# A nanobody against the helical face of FliS

The binder covers a mostly helical surface of the flagellar export chaperone FliS from a Planctomycetota bacterium, where hydrophobic side chains lie among small polar and acidic ones. It is a nanobody (VHH), and it meets this surface with its CDR loops and part of its framework.

Target sequence: MNPKNAAAAYKQDTFENAPPLKIVRMLYAGAIRFLDRAVGCDAADTSSRFAYWVGRADAIVCELRIALKEPTGGDEALKQNLDELYRFVEERLCTAMTEHSEEPVAEARSVLATLLEAWDQLQVNQVSTQP

Starting binder: QVQLQESGGGLVQAGGSLRLSCKASGITLSKYIMTWYRQAPGKERELVALIIDERATLTVDSVKGRFTISRDNVQNTVYLEMNNLKPEDTAVYYCNAKHLPSGIRYWGQGTQVTVSS

In silico complex, binder last:
């Protein structure tokens, strides 16, 4: 299975008929679940599924960051802030795969979990960066 | 032993400015997500701003353009610069540190901000 297609497959299989605002929340939760599966693997064993699960989470984050670039009306400062947060996550996931290490996965997870918590606050305060 | 100490709160007139500080001991800021929360009387505590590093920050819409979060790794201190304050910004402001690898959270005791009309 190609890790780069994981976000699209995940969205199709899980989020059909969901309201658009709930899709983003489900993408954060989905990425976190993939990272939890990665932690269940032996990162040092290159034949394990560690890189596969990290890759699936990375594909979701990549899709989230790409969606920020859509030419829509919105809060450009918020888009820039989210872009930097997603870049941090992507850099940690890349390090996890290249160094065969679980700690960057846990760090990425901590950021995504905090963003998920903050997402409800952003929605209450009228988030303008919906793709 | 992790300790977070907020300071810089007080009484200010609407339109005024304050800078809150959160001095951390027992941690290295670069390994934490630092977040400011606030809680007004009778309301739930809400996230206001977070910082992972100088480029990776987030502020909520209700304070956008008025509040800025920053940090000083030498002083081991996180700041919340609050401008154009409004009475609805009145709350106890709390600093929170979330350890990136473990997810464990630490809280400060809070500092009161009161904005008079």
């Amino acid at each position: 299975m190609n890790p780069k297609n994981a976000a699209a497959a995940y969205k199709q299989d899980t989020f059909e008929n969901a309201p658009p605002l709930k899709i983003v929340r489900m993408l954060y939760a989905g990425a976190i679940r993939f990272l939890d599966r990665a932690v269940g693997c032996d990162a040092a064993d290159t034949s394990s599924r560690f890189a596969y699960w990290v890759g699936r989470a990375d594909a979701i984050v990549c899709e989230l960051r790409i969606a920020l670039k859509e030419p829509t009306g919105g809060d450009e400062a918020l888009k820039q802030n989210l872009d930097e947060l997603y870049r941090f996550v992507e850099e940690r996931l890349c390090t996890a795969m290249t160094e065969h290490s679980e700690e960057p996965v846990a760090e990425a997870r901590s950021v995504l979990a905090t963003l998920l918590e903050a997402w409800d606050q952003l929605q209450v305060n009228q988030v303008s960066t919906q793709p | 032993q992790v300790q977070l100490q907020e300071s810089g709160g007080g009484l200010v007139q609407a339109g005024g400015s304050l800078r809150l500080s959160c001095k951390a001991s027992g941690i290295t800021l670069s390994k934490y997500i630092m977040t400011w929360y606030r809680q007004a009387p009778g309301k739930e505590r809400e996230l206001v701003a977070l910082i992972i590093d100088e480029r990776a920050t987030l502020t909520v819409d209700s304070v956008k353009g008025r509040f800025t979060i920053s940090r000083d790794n030498v002083q081991n201190t996180v700041y919340l610069e609050m401008n154009n304050l409004k009475p609805e910004d009145t709350a106890v402001y709390y600093c929170n540190a979330k350890h990136l690898p473990s997810g464990i959270r630490y809280w400060g005791q809070g500092t009161q901000v009161t904005v008079s009309s």

All structures and binding effects described here come from computation, and none is an experimental observation. Residues are numbered sequentially along each chain, without an antibody numbering scheme. Each trial modifies the incumbent, the best design so far, and is compared with it.

## CDR2 and CDR3 against the helices

Trial 1 pairs L58W in CDR2 with R105N in CDR3, and the variant is predicted to bind far worse. Binder Leu58 only grazes a largely hydrophobic target patch that includes Leu78, Leu82, Leu85, Leu115 and Ala118, while binder Arg105 forms a salt bridge with target Glu117. The variant cannot be placed reliably on the target. Tryptophan may be too bulky for the patch, but the effects of the two substitutions cannot be separated.

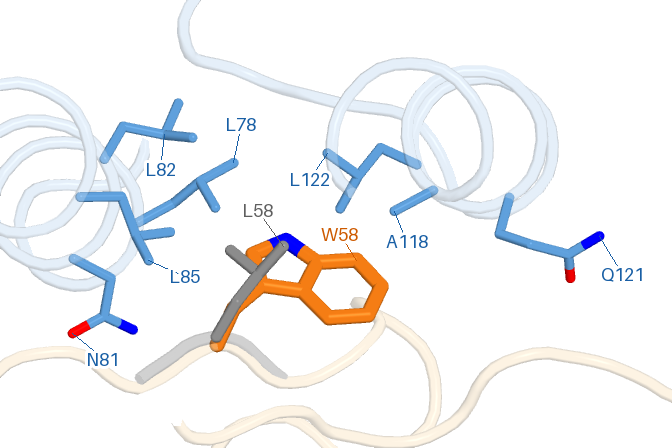
L58W is overlaid on the incumbent's pose, with the old side chain in gray, the new one in orange and target residues including Leu78, Leu82, Leu85 and Ala118 in blue. Each close-up shows one of several predicted models, with close polar atoms joined by dashes; some don't hold up in repeat predictions, and the text doesn't count them.

Trial 2, with I52S in CDR2 and K98L in CDR3, comes out far behind in the prediction. Binder Ile52 rests against target Leu85, Phe88 and Val111, and binder Lys98 hydrogen-bonds to target Thr114 and the backbone of Ser110. Serine offers little hydrophobic surface, and a leucine side chain cannot donate hydrogen bonds. Either change could explain why no dependable pose emerges.

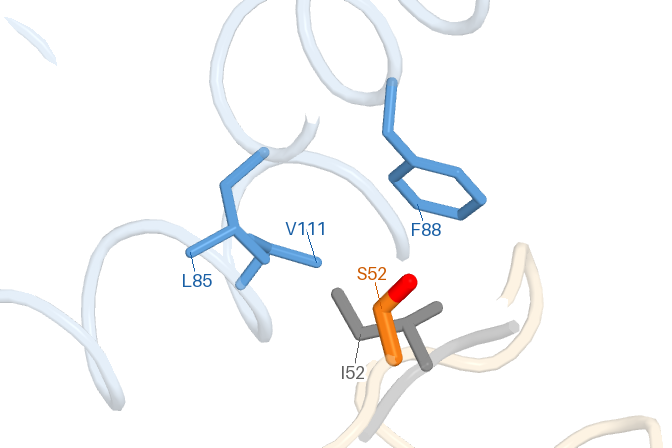
I52S is superimposed on the incumbent's pose beside target Leu85, Phe88 and Val111.

Trial 3 makes L58I alone and is far inferior by the score. Leucine's light touch on the hydrophobic patch gives way to an uncertain placement of the whole binder. Isoleucine is the same size but branches nearer the backbone, so shape may matter here, although such faint starting contacts do not explain so large a loss.

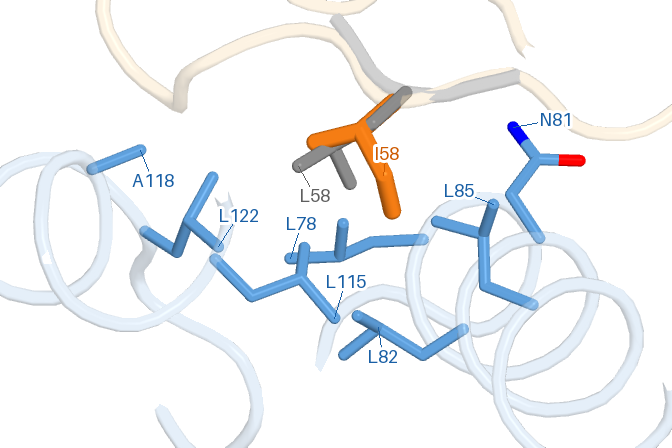
L58I is shown with target residues including Leu78, Leu82, Leu85 and Leu115.

In trial 4, L100A in CDR3 leaves the design far behind in the prediction. Binder Leu100 lies against target Glu107, and its backbone hydrogen-bonds to target Ser110. The variant has no trustworthy pose. Since alanine could in principle keep the backbone bond, lost side-chain packing is the likelier cause.

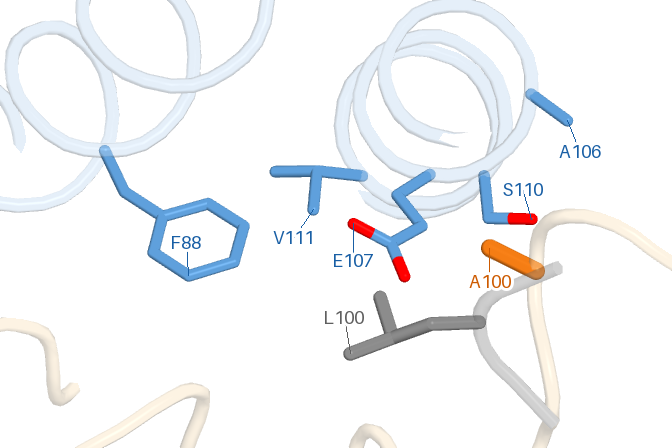
L100A is laid onto the incumbent's pose near target Phe88, Glu107, Ser110 and Val111.

Trial 5 tests K98L by itself, and predicted binding is far worse. The amino group that can hydrogen-bond to target Ser110 and Thr114 is gone, and the binder's position becomes uncertain. This polar spot seems to suit lysine's long reach and donor tip. K98L is thus damaging without I52S, whose own effect remains unknown.

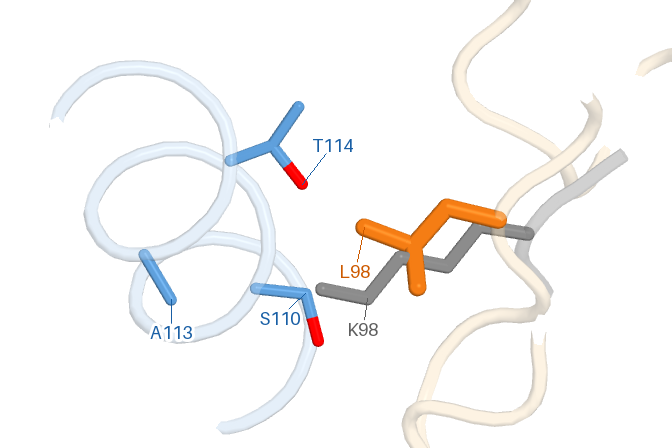
K98L appears beside target Ser110, Ala113 and Thr114.

## The center of the site, around target Thr114

Trial 6 introduces L50F in CDR2, which is predicted to bind far better. Binder Leu50 scarcely reaches target Leu85 and Thr114, whereas Phe50 packs against both and against target Leu115. The larger, flat ring probably fills space that leucine leaves open between the helices. This variant becomes the incumbent.

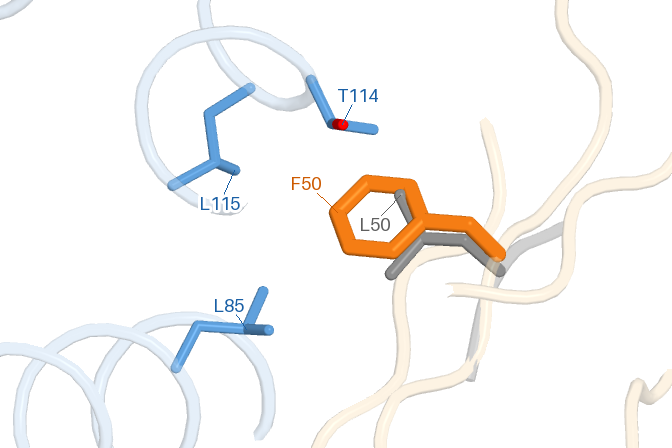
L50F is shown with target Leu85, Thr114 and Leu115.

Trial 7 places I33N in CDR1, and the result is far inferior by the score. Binder Ile33 sits against target Ser110, Val111 and Thr114, but with asparagine no reliable complex is predicted. Despite the nearby hydroxyl groups, the position appears to need nonpolar packing, and an amide is costly to bury without well-placed partners.

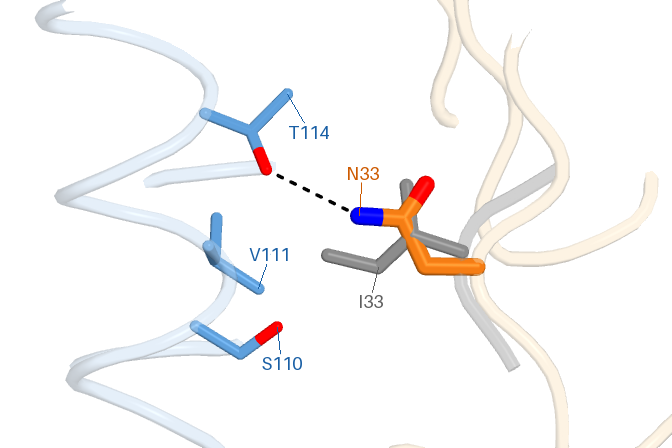
I33N is drawn beside target Ser110, Val111 and Thr114.

## The loops near target Phe88, Glu107 and Glu117

Trial 8 combines D53N in CDR2 with R105Q in CDR3 and comes out ahead in the prediction. Binder residue 53 only brushes target Phe88, before and after. Binder Gln105 gives up arginine's salt bridge to target Glu117 and has no consistent contact of its own. Removing a negative charge at position 53 might help near an acidic surface, but the contacts do not explain the gain, and neither substitution is isolated. Both are carried forward.

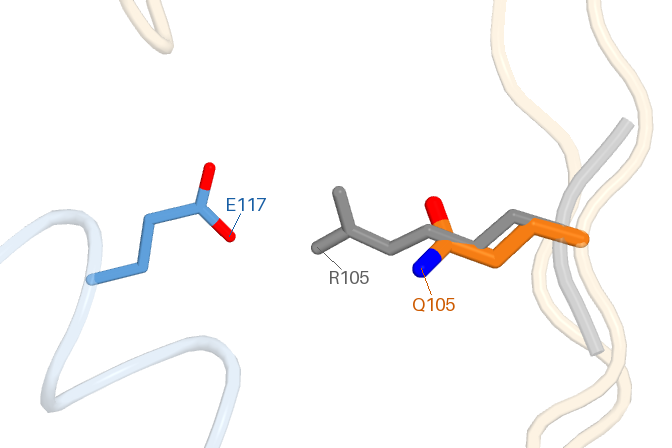
R105Q is shown with target Glu117.

With L100I, trial 9 is predicted to bind far worse. Binder Ile100 still meets target Glu107, but the backbone hydrogen bond to target Ser110 disappears. Packing is also lost between binder Ala56 and target Glu84, and between binder Lys98 and target Ser110. Branching close to the backbone may shift CDR3 and disturb how the binder sits. Together with L100A, this suggests that both leucine's bulk and its shape count.

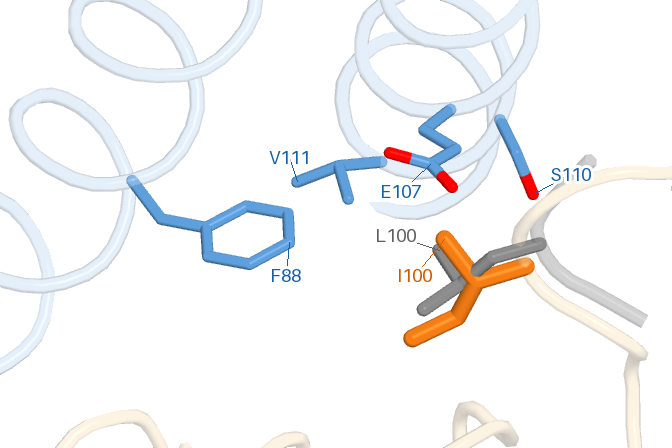
L100I appears with target Phe88, Glu107, Ser110 and Val111.

## The hydrophobic patch and its borders

Trial 10 joins T57Y in CDR2 to K98G and falls far behind in the prediction. In the incumbent, binder Thr57 skims target Asn81 and Leu85, while binder Lys98 contacts target Ser110 and hydrogen-bonds to Thr114. The variant docks differently: its Tyr57 packs against target Arg56 and makes a backbone hydrogen bond with it, and its Gly98 just reaches target Ile23. Losing lysine may release the original pose, though tyrosine could also contribute.

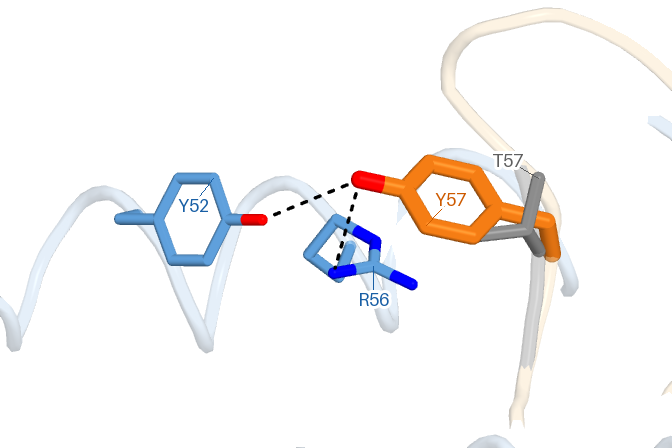
T57Y is shown near target Tyr52 and Arg56, with the incumbent laid onto the new pose.

Trial 11 makes I33L and I52L, a pair that is far inferior by the score. Binder Leu52 retains isoleucine's contacts with target Leu85, Phe88 and Val111. Binder Leu33 keeps target Thr114 but loses Ser110 and Val111. That points toward a poorer fit at position 33, without excluding a cost at position 52.

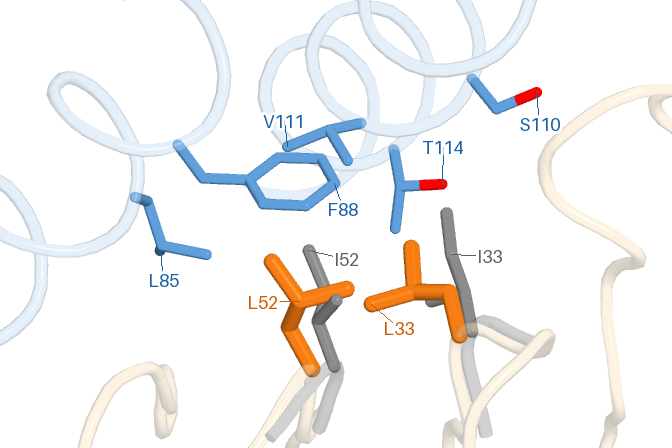
I33L and I52L are drawn with target Leu85, Phe88, Ser110, Val111 and Thr114.

Trial 12 brings together L58F in CDR2 and P101A in CDR3, and it is superior by the score. Binder Leu58 by now packs against target Leu85, and Phe58 extends that contact to Leu78, Leu82, Leu115, Ala118 and Trp119. Binder Ala101 keeps proline's contact with target Glu103 but not Glu107, and binder Lys98 loses its packing against target Ser110. The ring's broader hydrophobic coverage plausibly outweighs these losses, although neither substitution is tested alone. Both pass into the new incumbent.

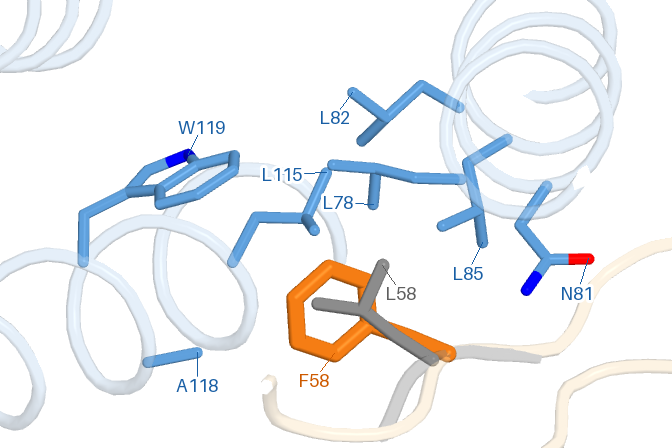
L58F is shown among target residues including Leu78, Leu82, Leu85, Leu115, Ala118 and Trp119.

In trial 13, K98L and A101M make predicted binding far worse. The incumbent's Lys98 is now only in faint contact with target Ser110 and Thr114, and its Ala101 rests on target Glu103. The variant has no convincing pose. The result echoes K98L alone, but lysine's weakened contacts suggest that lost hydrogen bonds are not the whole explanation. Leucine might distort CDR3, or methionine might crowd the edge of the site.

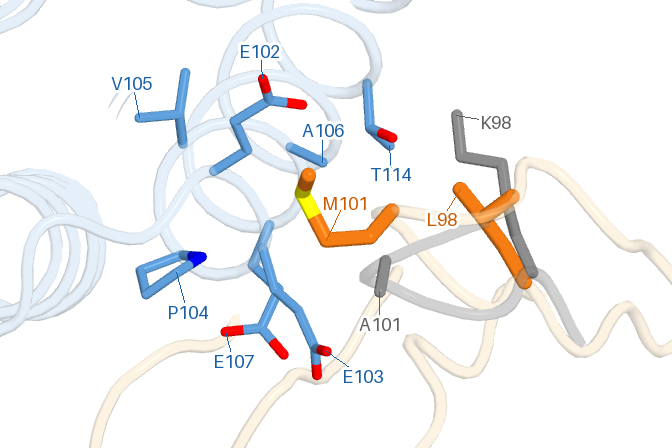
K98L and A101M are overlaid on the incumbent's pose near target residues including Glu103, Glu107 and Thr114.

Trial 14, carrying A56E in CDR2 and L100A, comes out behind in the prediction. Binder Ala56 lies against target Glu84 and Leu85, while binder Leu100 contacts target Phe88 and Glu107 and bonds through its backbone to Ser110. The variant takes another pose, in which its Glu56 meets target Thr46 and hydrogen-bonds to target His100, and its Ala100 touches target Cys94 and Thr98. Repulsion from target Glu84 and lost leucine packing could both disfavor the original site.

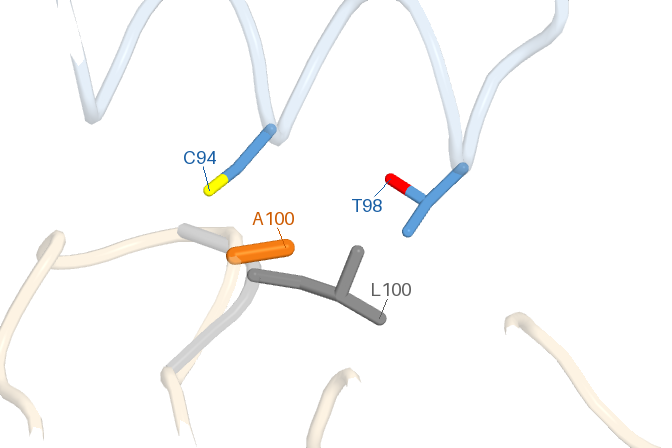
L100A appears beside target Cys94 and Thr98, with the incumbent superimposed on the new pose.

Trial 15 applies F50W and F58S, and the variant is predicted to bind far worse. The binder's Phe50 and Phe58 both press on target Leu85 and Leu115, with Phe58 covering much of the surrounding patch. After the substitutions, no pose can be assigned with confidence. Tryptophan may overfill one space while serine leaves the other uncovered, but their separate costs are unknown.

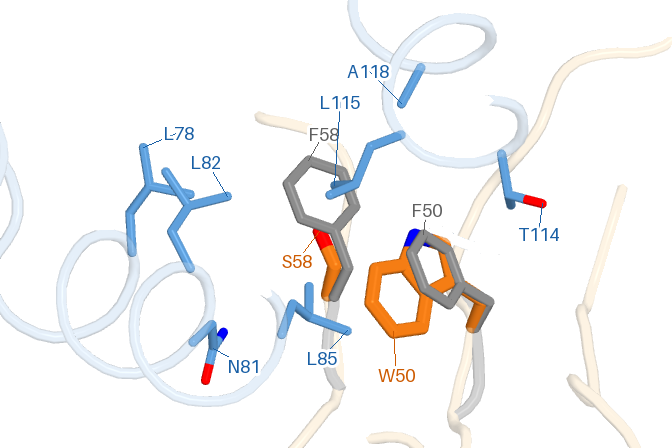
F50W and F58S are laid onto the incumbent's pose with target residues including Leu78, Leu82, Leu85, Thr114 and Leu115.

## The whole interface

The best design is the one from trial 12. It carries L50F, D53N, L58F, P101A and R105Q, has a confidently modelled interface, and is predicted to bind far better than the starting nanobody.

Final binder: QVQLQESGGGLVQAGGSLRLSCKASGITLSKYIMTWYRQAPGKERELVAFIINERATFTVDSVKGRFTISRDNVQNTVYLEMNNLKPEDTAVYYCNAKHLASGIQYWGQGTQVTVSS

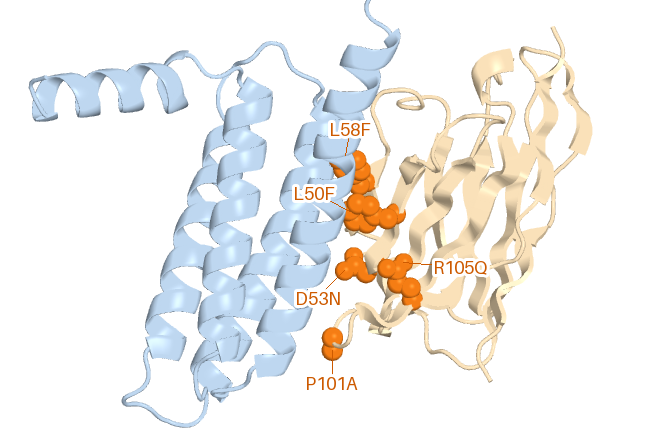
The final complex is shown with the target in pale blue, the binder in pale orange and the side chains that differ from the start as orange spheres.

The predictions favor a closely fitted hydrophobic center. Phenylalanine at binder position 50 has the clearest support, and the best design adds another at 58, so that both rings meet target Leu85 and Leu115. Beside them, binder Ile33 and Ile52 cover target Val111 and its neighbors. In CDR3, the favored residues are leucine at 100 and lysine at 98, even though lysine's final contacts are faint.

Around this center, the best design keeps a small Ala56 and forms salt bridges from binder Arg55 to target Glu84 and from binder Lys64 to target Asp75. Its framework residues Tyr37, Glu46 and Leu47 hydrogen-bond to target Glu117, Asn125 and Gln121, respectively, the last through the binder backbone. These polar contacts are not tested by substitution. Binder Pro101 and the Arg105 salt bridge can be given up, at least in the combinations carried forward.

The predictions argue against isoleucine at binder positions 58 and 100, alanine at 100, asparagine at 33 and leucine at 98. On the weaker evidence of paired substitutions, they also disfavor tryptophan or serine in the hydrophobic center, leucine at 33 and 52 together, and an acidic residue facing target Glu84. Matching hydrophobicity is not enough on this surface, where even exchanging leucine for isoleucine can carry a large predicted cost.